The target was a HEAT repeat domain-containing protein from Chloroflexota.

Target sequence: MMTDNVNKLEYLLKQLNHVITSMRYSAARALGEYGDPAAIEPLLQTLKNDPVPAVRDAARIALLELGVDPTFAD

Starting antibody Fv, numbered sequentially along each chain: VH: QVQLQQSGPGLVKPSQTLSLTCAISGDSVSNIYFSWNWIRQSPSRGLEWLGRIYYRSRWNNDYALSVKSRITINPDTSKNQFSLQLNSVTPEDTAVYYCARGSSSSSSYFHIWGQGTLVTVSS VL: DIQMTQSPSSLSASVGDRVTITCRASQTVSDDLAWYQQKPGKAPKLLIYAVDKLKSGVPSRFSGSGSGTDFTLTISSLQPEDFATYYCQQSSTPTTFGQGTKVEIK

The predicted pose of the binder on its target:
Amino acid sequence: MMTDNVNKLEYLLKQLNHVITSMRYSAARALGEYGDPAAIEPLLQTLKNDPVPAVRDAARIALLELGVDPTFAD
Amino acid sequence: QVQLQQSGPGLVKPSQTLSLTCAISGDSVSNIYFSWNWIRQSPSRGLEWLGRIYYRSRWNNDYALSVKSRITINPDTSKNQFSLQLNSVTPEDTAVYYCARGSSSSSSYFHIWGQGTLVTVSS
Amino acid sequence: DIQMTQSPSSLSASVGDRVTITCRASQTVSDDLAWYQQKPGKAPKLLIYAVDKLKSGVPSRFSGSGSGTDFTLTISSLQPEDFATYYCQQSSTPTTFGQGTKVEIK
Repeated sequence: MMTDNVNKLEYLLKQLNHVITSMRYSAARALGEYGDPAAIEPLLQTLKNDPVPAVRDAARIALLELGVDPTFAD
Repeated sequence: QVQLQQSGPGLVKPSQTLSLTCAISGDSVSNIYFSWNWIRQSPSRGLEWLGRIYYRSRWNNDYALSVKSRITINPDTSKNQFSLQLNSVTPEDTAVYYCARGSSSSSSYFHIWGQGTLVTVSS
Repeated sequence: DIQMTQSPSSLSASVGDRVTITCRASQTVSDDLAWYQQKPGKAPKLLIYAVDKLKSGVPSRFSGSGSGTDFTLTISSLQPEDFATYYCQQSSTPTTFGQGTKVEIK
């Protein structure tokens, strides 16, 4: 479990840029569950730019979980 | 944690204006990714979406055809709130009114709801 | 406007039963169909979005399916906390809801 809410958000946002694919995947999904709108812009960047399709799909699902249209920037 | 807190009177006389306010915490009414919606529920009409506002380049609104001539939804960015005004009410406007956050796209799910306010329109 | 008609309007069921609720749209809707659960005195709670995606924290016994005009919510094994009213929603503007399905204890 993360230490507190501020540390948890910052930790997950950092992990969204991790070199290991499974860490980015898990971070994207956890950000969607966490529900803080500060994750929206980072998740949109992951959706657009991550080289791995599974991570992009995790970002898409996380955005939907946050209530955001993943095609917003299209 | 994003929360919606409703306020406003629960009793309104026929022909008057129903006015409600929804206060937002943990998010901004100006957040370009979301829309701010009013939905009401009555035994006779069920759940009925009334309208929304959202900011995308400018403030935008969409209103349900059934109430379009009587409804206004406004933001208040300084108080981080949005409001509902429904003019010329009749007893058929008696319902529980909810505010809700949705997406600012053309289609929207309502993942965060206010607590609901029963408004009775009675002579 | 797109009208959403749910079937049945109400049903009685026992704990452990498989429950199926259908929602029919008056015209083809996008894949942005949602399902809500509502208990007395509470706001509706989002269960399923985008036809078949479970909202975080919703038990896996809930599932959604369908396309076009016909959509289904299934509860694979009804639990005591599942006795509630369920609504479908098509999310195109102007968004509309089904009339609700009340699931009652038998």

All structures and binding outcomes here were predicted, not measured.

## Design 1

VH Ser104Asp + VH Ser105Thr + VL Tyr49Asp replaced residues that, respectively, grazed target Phe72, hydrogen-bonded to target Asp69, and engaged target Leu64 and Glu65. In a word, predicted binding was worse, and greatly so. No reliable pose emerged. The acidic target may have repelled the added carboxylates, though no substitution was isolated.

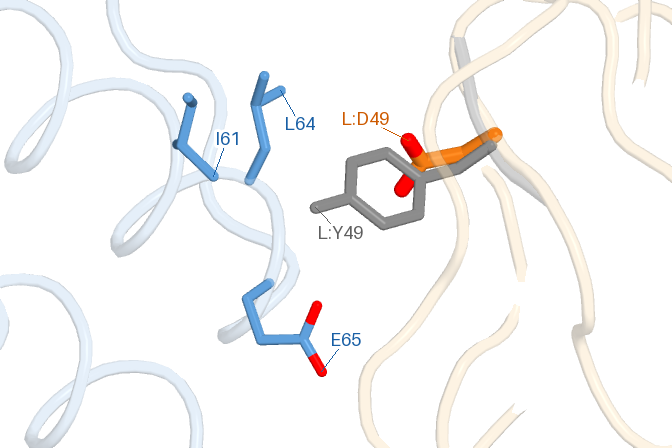
VL Tyr49Asp, overlaid on the template's pose near target Ile61, Leu64 and Glu65, with the old side chain gray, the new orange and the target blue. Each close-up shows one of several predicted models, with close polar atoms joined by dashes; the discussion ignores those that don't recur across predictions.

## Design 2

VH Arg56Lys altered a CDR-H2 residue resting against target Phe72. The predicted effect on binding was strongly negative. The antibody could not be placed confidently, which the contacts did not explain.

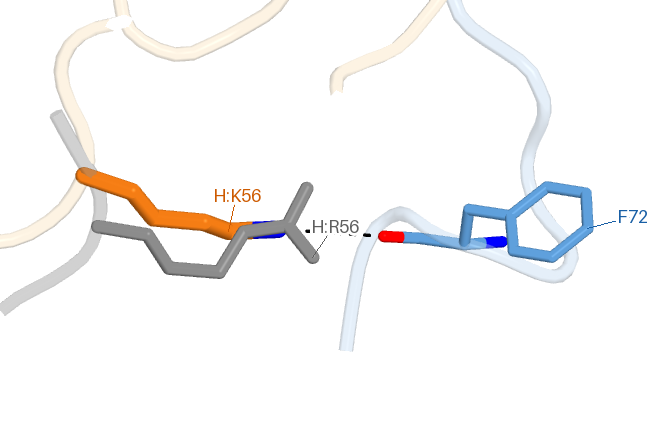
VH Arg56Lys beside target Phe72.

## Design 3

VH Gly102Lys added a side chain where CDR-H3 brushed target Gly67. The modelled complex was weaker. Lysine found no lasting partner, and perhaps cost the loop glycine's flexibility.

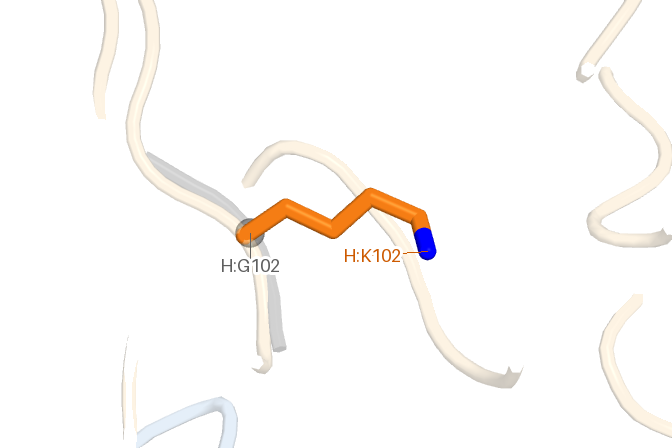
VH Gly102Lys, with no target residue close enough to draw.

## Design 4

In VH Ile32Leu + VL Leu54Thr + VL Lys55Ser, the isoleucine had touched target Phe72, the leucine had skimmed target Glu65, and the lysine had salt-bridged that glutamate. The combination made for a much worse predicted binder, with no dependable pose. Losing the charge pair was one possible cause.

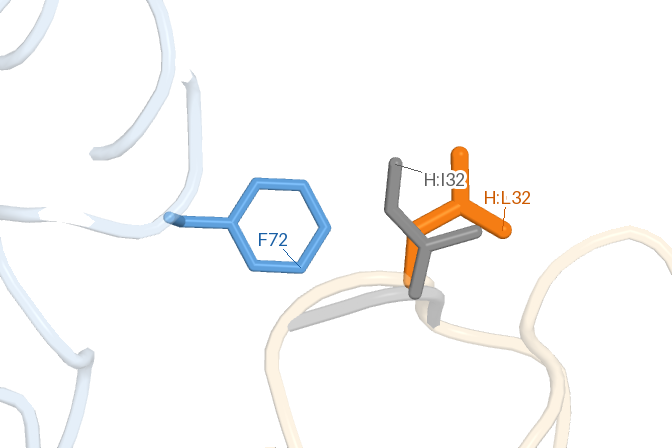
VH Ile32Leu near target Phe72, overlaid on the template's pose.

## Design 5

VL Tyr49Phe removed the hydroxyl from a framework residue that lay against target Leu64 and hydrogen-bonded to Glu65. Predicted binding was enhanced, and this became the template. The ring packed against both residues, while VL Ser56 gained a hydrogen bond to target Glu65 and VL Lys53 reached target Ile61. The ring apparently mattered more than its hydroxyl.

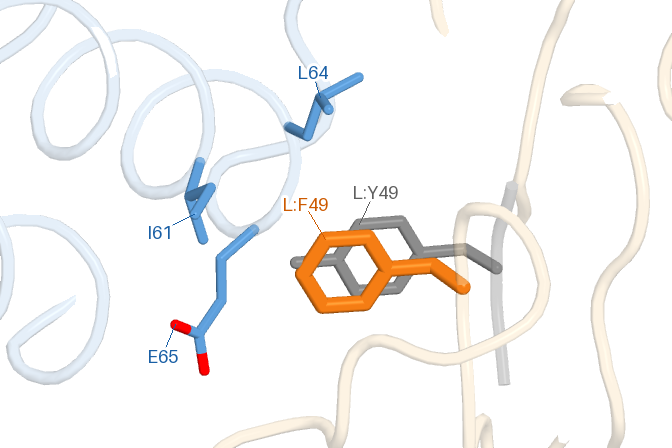
VL Tyr49Phe with target Ile61, Leu64 and Glu65.

## Design 6

VH Phe34Trp enlarged a CDR-H1 ring contacting target Ile40, Gly67 and Val68. The one-word prediction was "worse". Tryptophan also reached target Leu66, but VH Arg101 lost its hydrogen bond to that residue's backbone, and the VL Lys55 salt bridge broke. The extra bulk probably displaced neighboring contacts.

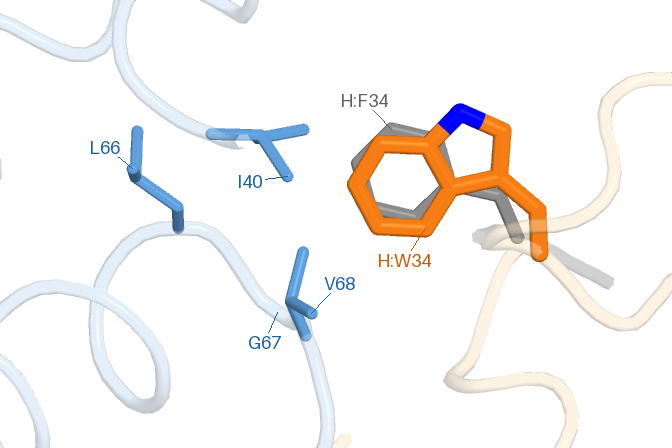
VH Phe34Trp with target Ile40, Leu66, Gly67 and Val68.

## Design 7

VH Phe34Ile put a smaller, branched side chain in place of the same ring. The computed effect on binding was positive, making this the template. Isoleucine only grazed target Leu66, Gly67 and Val68, but VH Ser103 now packed against Val68 and formed a backbone-to-backbone hydrogen bond with Gly67. Less bulk seemingly let CDR-H3 settle onto this target loop.

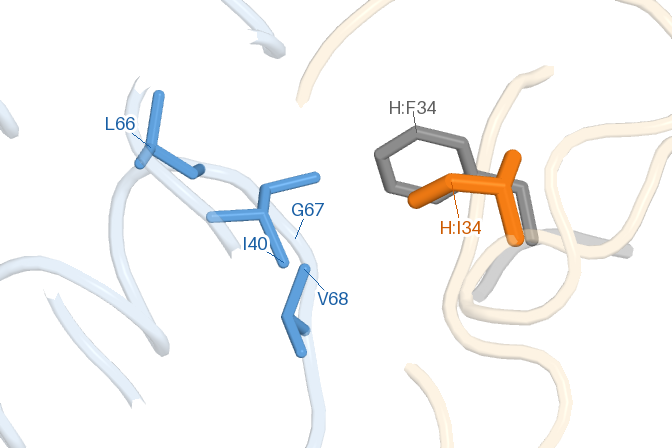
VH Phe34Ile with target Ile40, Leu66, Gly67 and Val68.

## Design 8

VH Tyr33Arg + VH Gly102Tyr + VL Lys53Arg came next. The tyrosine had covered target Ile40, Leu44, Val68 and Phe72 and hydrogen-bonded to Glu41. The glycine had brushed target Gly67, and the lysine had touched target Ile61 near the like-charged Arg60. The predicted complex was far weaker, and its pose uncertain. Lost aromatic packing or crowding in CDR-H3 could have contributed.

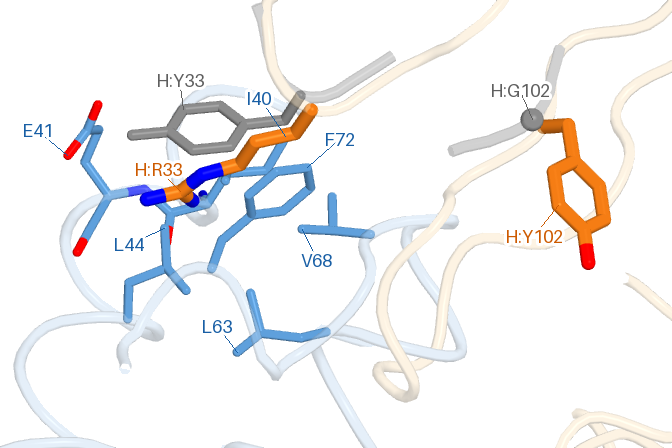
VH Tyr33Arg + VH Gly102Tyr, overlaid on the template's pose near target Ile40, Glu41, Leu44, Val68 and Phe72.

## Design 9

VH Arg56Lys + VH Tyr109Phe + VL Phe49Tyr changed residues lying against target Phe72, Leu64, and both Leu64 and Glu65, respectively. Together they made for a better predicted binder and became the template. Those contacts persisted, and VL Tyr49 regained its hydrogen bond to target Glu65 as VL Ser56 lost one. No substitution could be credited alone. VH Arg56Lys had fared badly earlier and phenylalanine had beaten tyrosine at VL 49, so context evidently mattered.

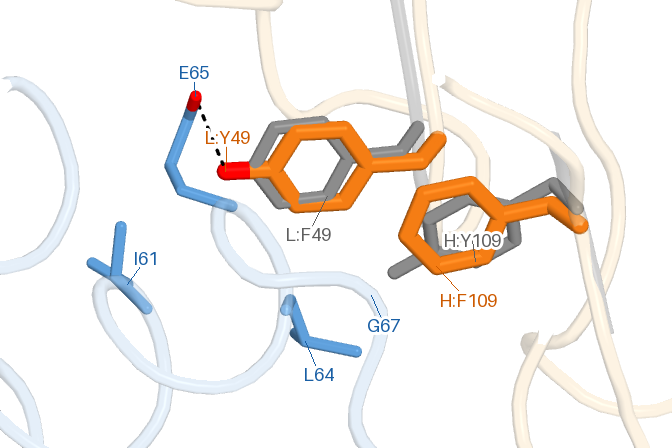
VL Phe49Tyr + VH Tyr109Phe with target Ile61, Leu64, Glu65 and Gly67.

## Design 10

VH His111Tyr replaced a CDR-H3 residue that hydrogen-bonded to the backbone of target Glu65 and Leu66. Binding was predicted to be reduced. Tyrosine made only glancing contact with Glu65, probably because its longer side chain could not reproduce histidine's bonding geometry.

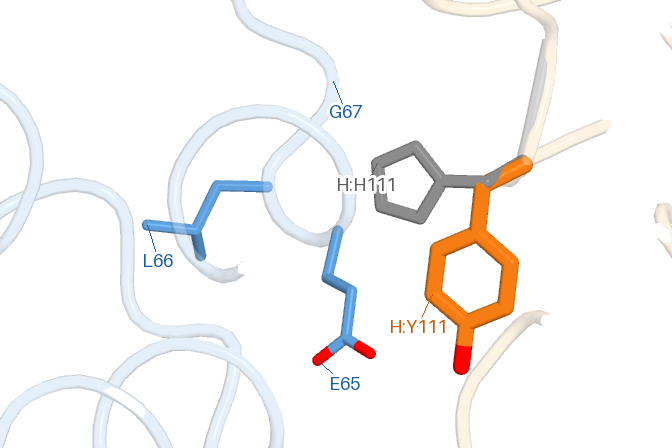
VH His111Tyr with target Glu65, Leu66 and Gly67.

## Design 11

VH Tyr33Arg + VH Phe109Met + VL Ser56Tyr replaced the tyrosine spanning target Ile40 to Phe72, a ring on target Leu64, and a serine whose backbone bonded to target Glu65. Summed up, predicted binding was far worse. The arginine salt-bridged target Glu41 and Asp74 but left Phe72. The methionine kept Leu64, and the new tyrosine added target Glu33. Meanwhile, VH Ser105 released target Asp69. The new charge pairs apparently could not offset the combined disruption.

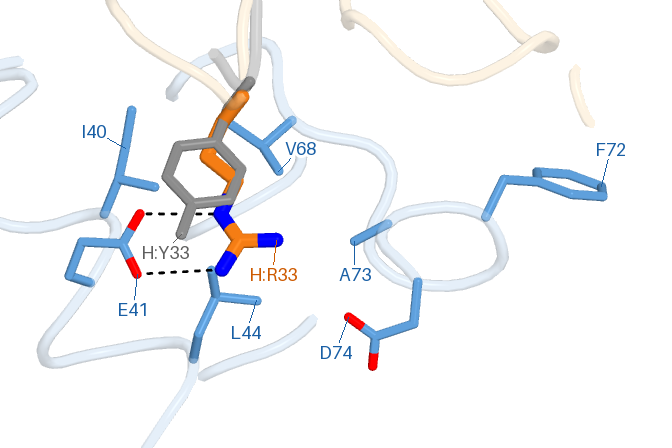
VH Tyr33Arg with target Ile40, Glu41, Leu44, Val68, Phe72 and Asp74.

## Design 12

VL Tyr49Gly deleted the side chain engaging target Leu64 and Glu65. The modelled effect on binding was sharply negative. Glycine held no stable contact, and the VL Lys55 salt bridge vanished too, suggesting that the ring had also helped position the glutamate.

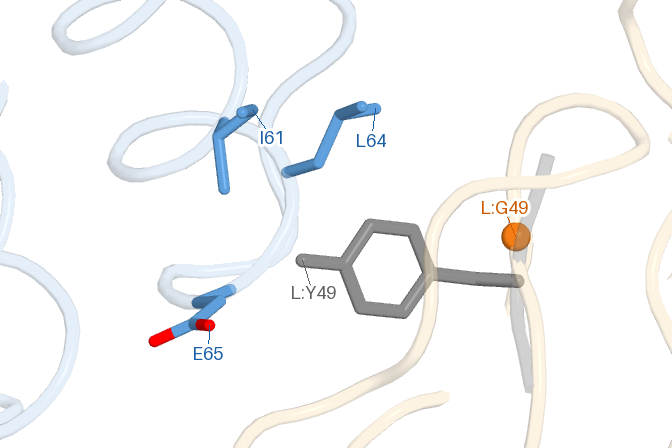
VL Tyr49Gly with target Ile61, Leu64 and Glu65.

## Design 13

VH Asn31Arg lengthened a CDR-H1 residue that skimmed target Pro37 and Ile40. The complex was computed to be much weaker. Arginine packed against both, but VH Tyr33 lost target Glu41 and VH Lys56 lost target Phe72. Accommodating it probably shifted the neighboring loops.

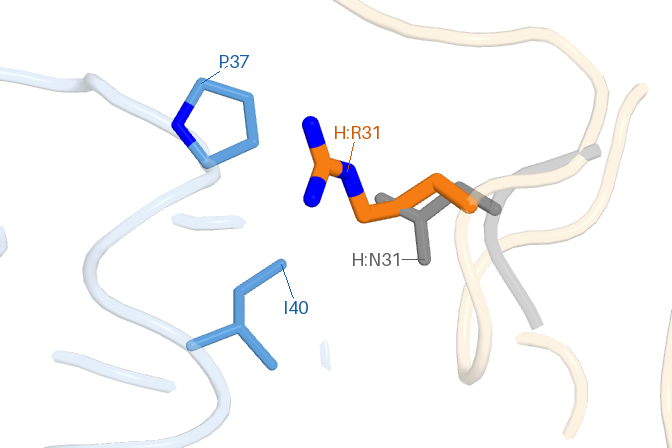
VH Asn31Arg with target Pro37 and Ile40.

## Design 14

VH Asp27Met swapped a CDR-H1 acid touching target Pro37 for a hydrophobic residue. It made for a worse predicted binder. Methionine kept that contact, yet VH Ser103 lost its bond to target Gly67, and VH His111 traded target Leu66's backbone for Leu64's. The cause of these distant shifts was unclear.

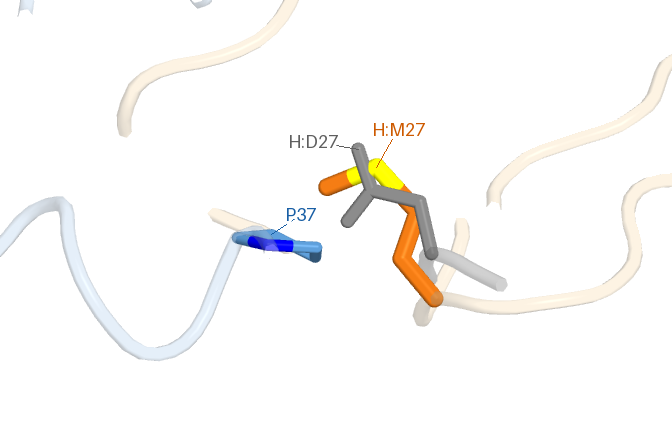
VH Asp27Met beside target Pro37.

## Design 15

VL Lys55Gln neutralized the CDR-L2 residue salt-bridged to target Glu65. Predicted binding was greatly reduced. Glutamine made no persistent contact, and VL Tyr49 also lost Glu65, so the charge pair probably anchored this region.

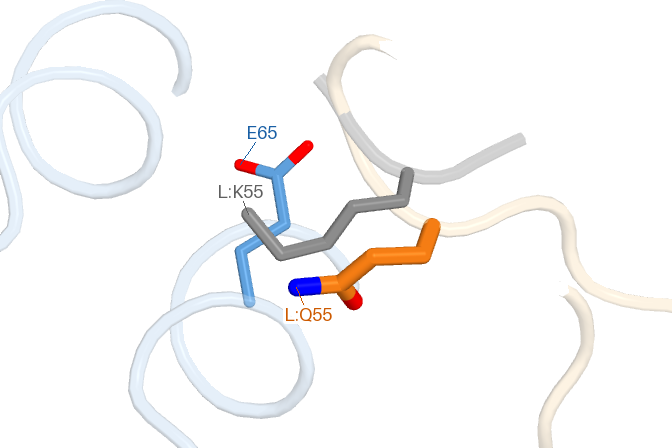
VL Lys55Gln beside target Glu65.

## What the predictions favored

Design 9 was the best overall, with a confidently modelled interface and far better predicted binding than the start. Its net substitutions were VH Phe34Ile + VH Arg56Lys + VH Tyr109Phe.

Final sequence: VH: QVQLQQSGPGLVKPSQTLSLTCAISGDSVSNIYISWNWIRQSPSRGLEWLGRIYYKSRWNNDYALSVKSRITINPDTSKNQFSLQLNSVTPEDTAVYYCARGSSSSSSFFHIWGQGTLVTVSS VL: DIQMTQSPSSLSASVGDRVTITCRASQTVSDDLAWYQQKPGKAPKLLIYAVDKLKSGVPSRFSGSGSGTDFTLTISSLQPEDFATYYCQQSSTPTTFGQGTKVEIK

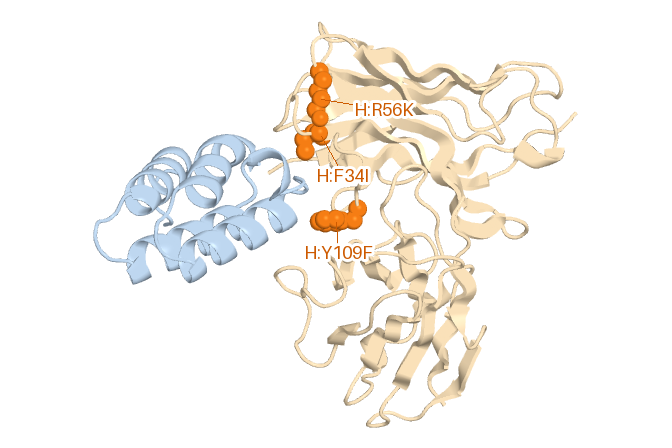
The final complex, with the target pale blue, the binder pale orange and side chains differing from the start as orange spheres.

At target Leu64 and Glu65, the predictions favored an aromatic ring at VL 49 and a positive charge at VL 55, with VH Phe109 also covering Leu64. The target's backbone from Glu65 to Asp69 suited hydrogen-bonding partners: VH Arg101, Ser103 and His111, with Ser105 meeting Asp69's side chain. A smaller hydrophobic residue at VH 34 seemed to leave them room. VH Tyr33 suited the hydrophobic patch of target Ile40, Leu44, Val68 and Phe72 while bonding to Glu41, although it was replaced only in combinations.

The predictions disfavored losing the VL ring or charge, adding bulk at VH 31, 34, 102 or 111, and methionine at VH 27. New contacts tended not to help when they came at the cost of the established hydrogen bonds and salt bridge.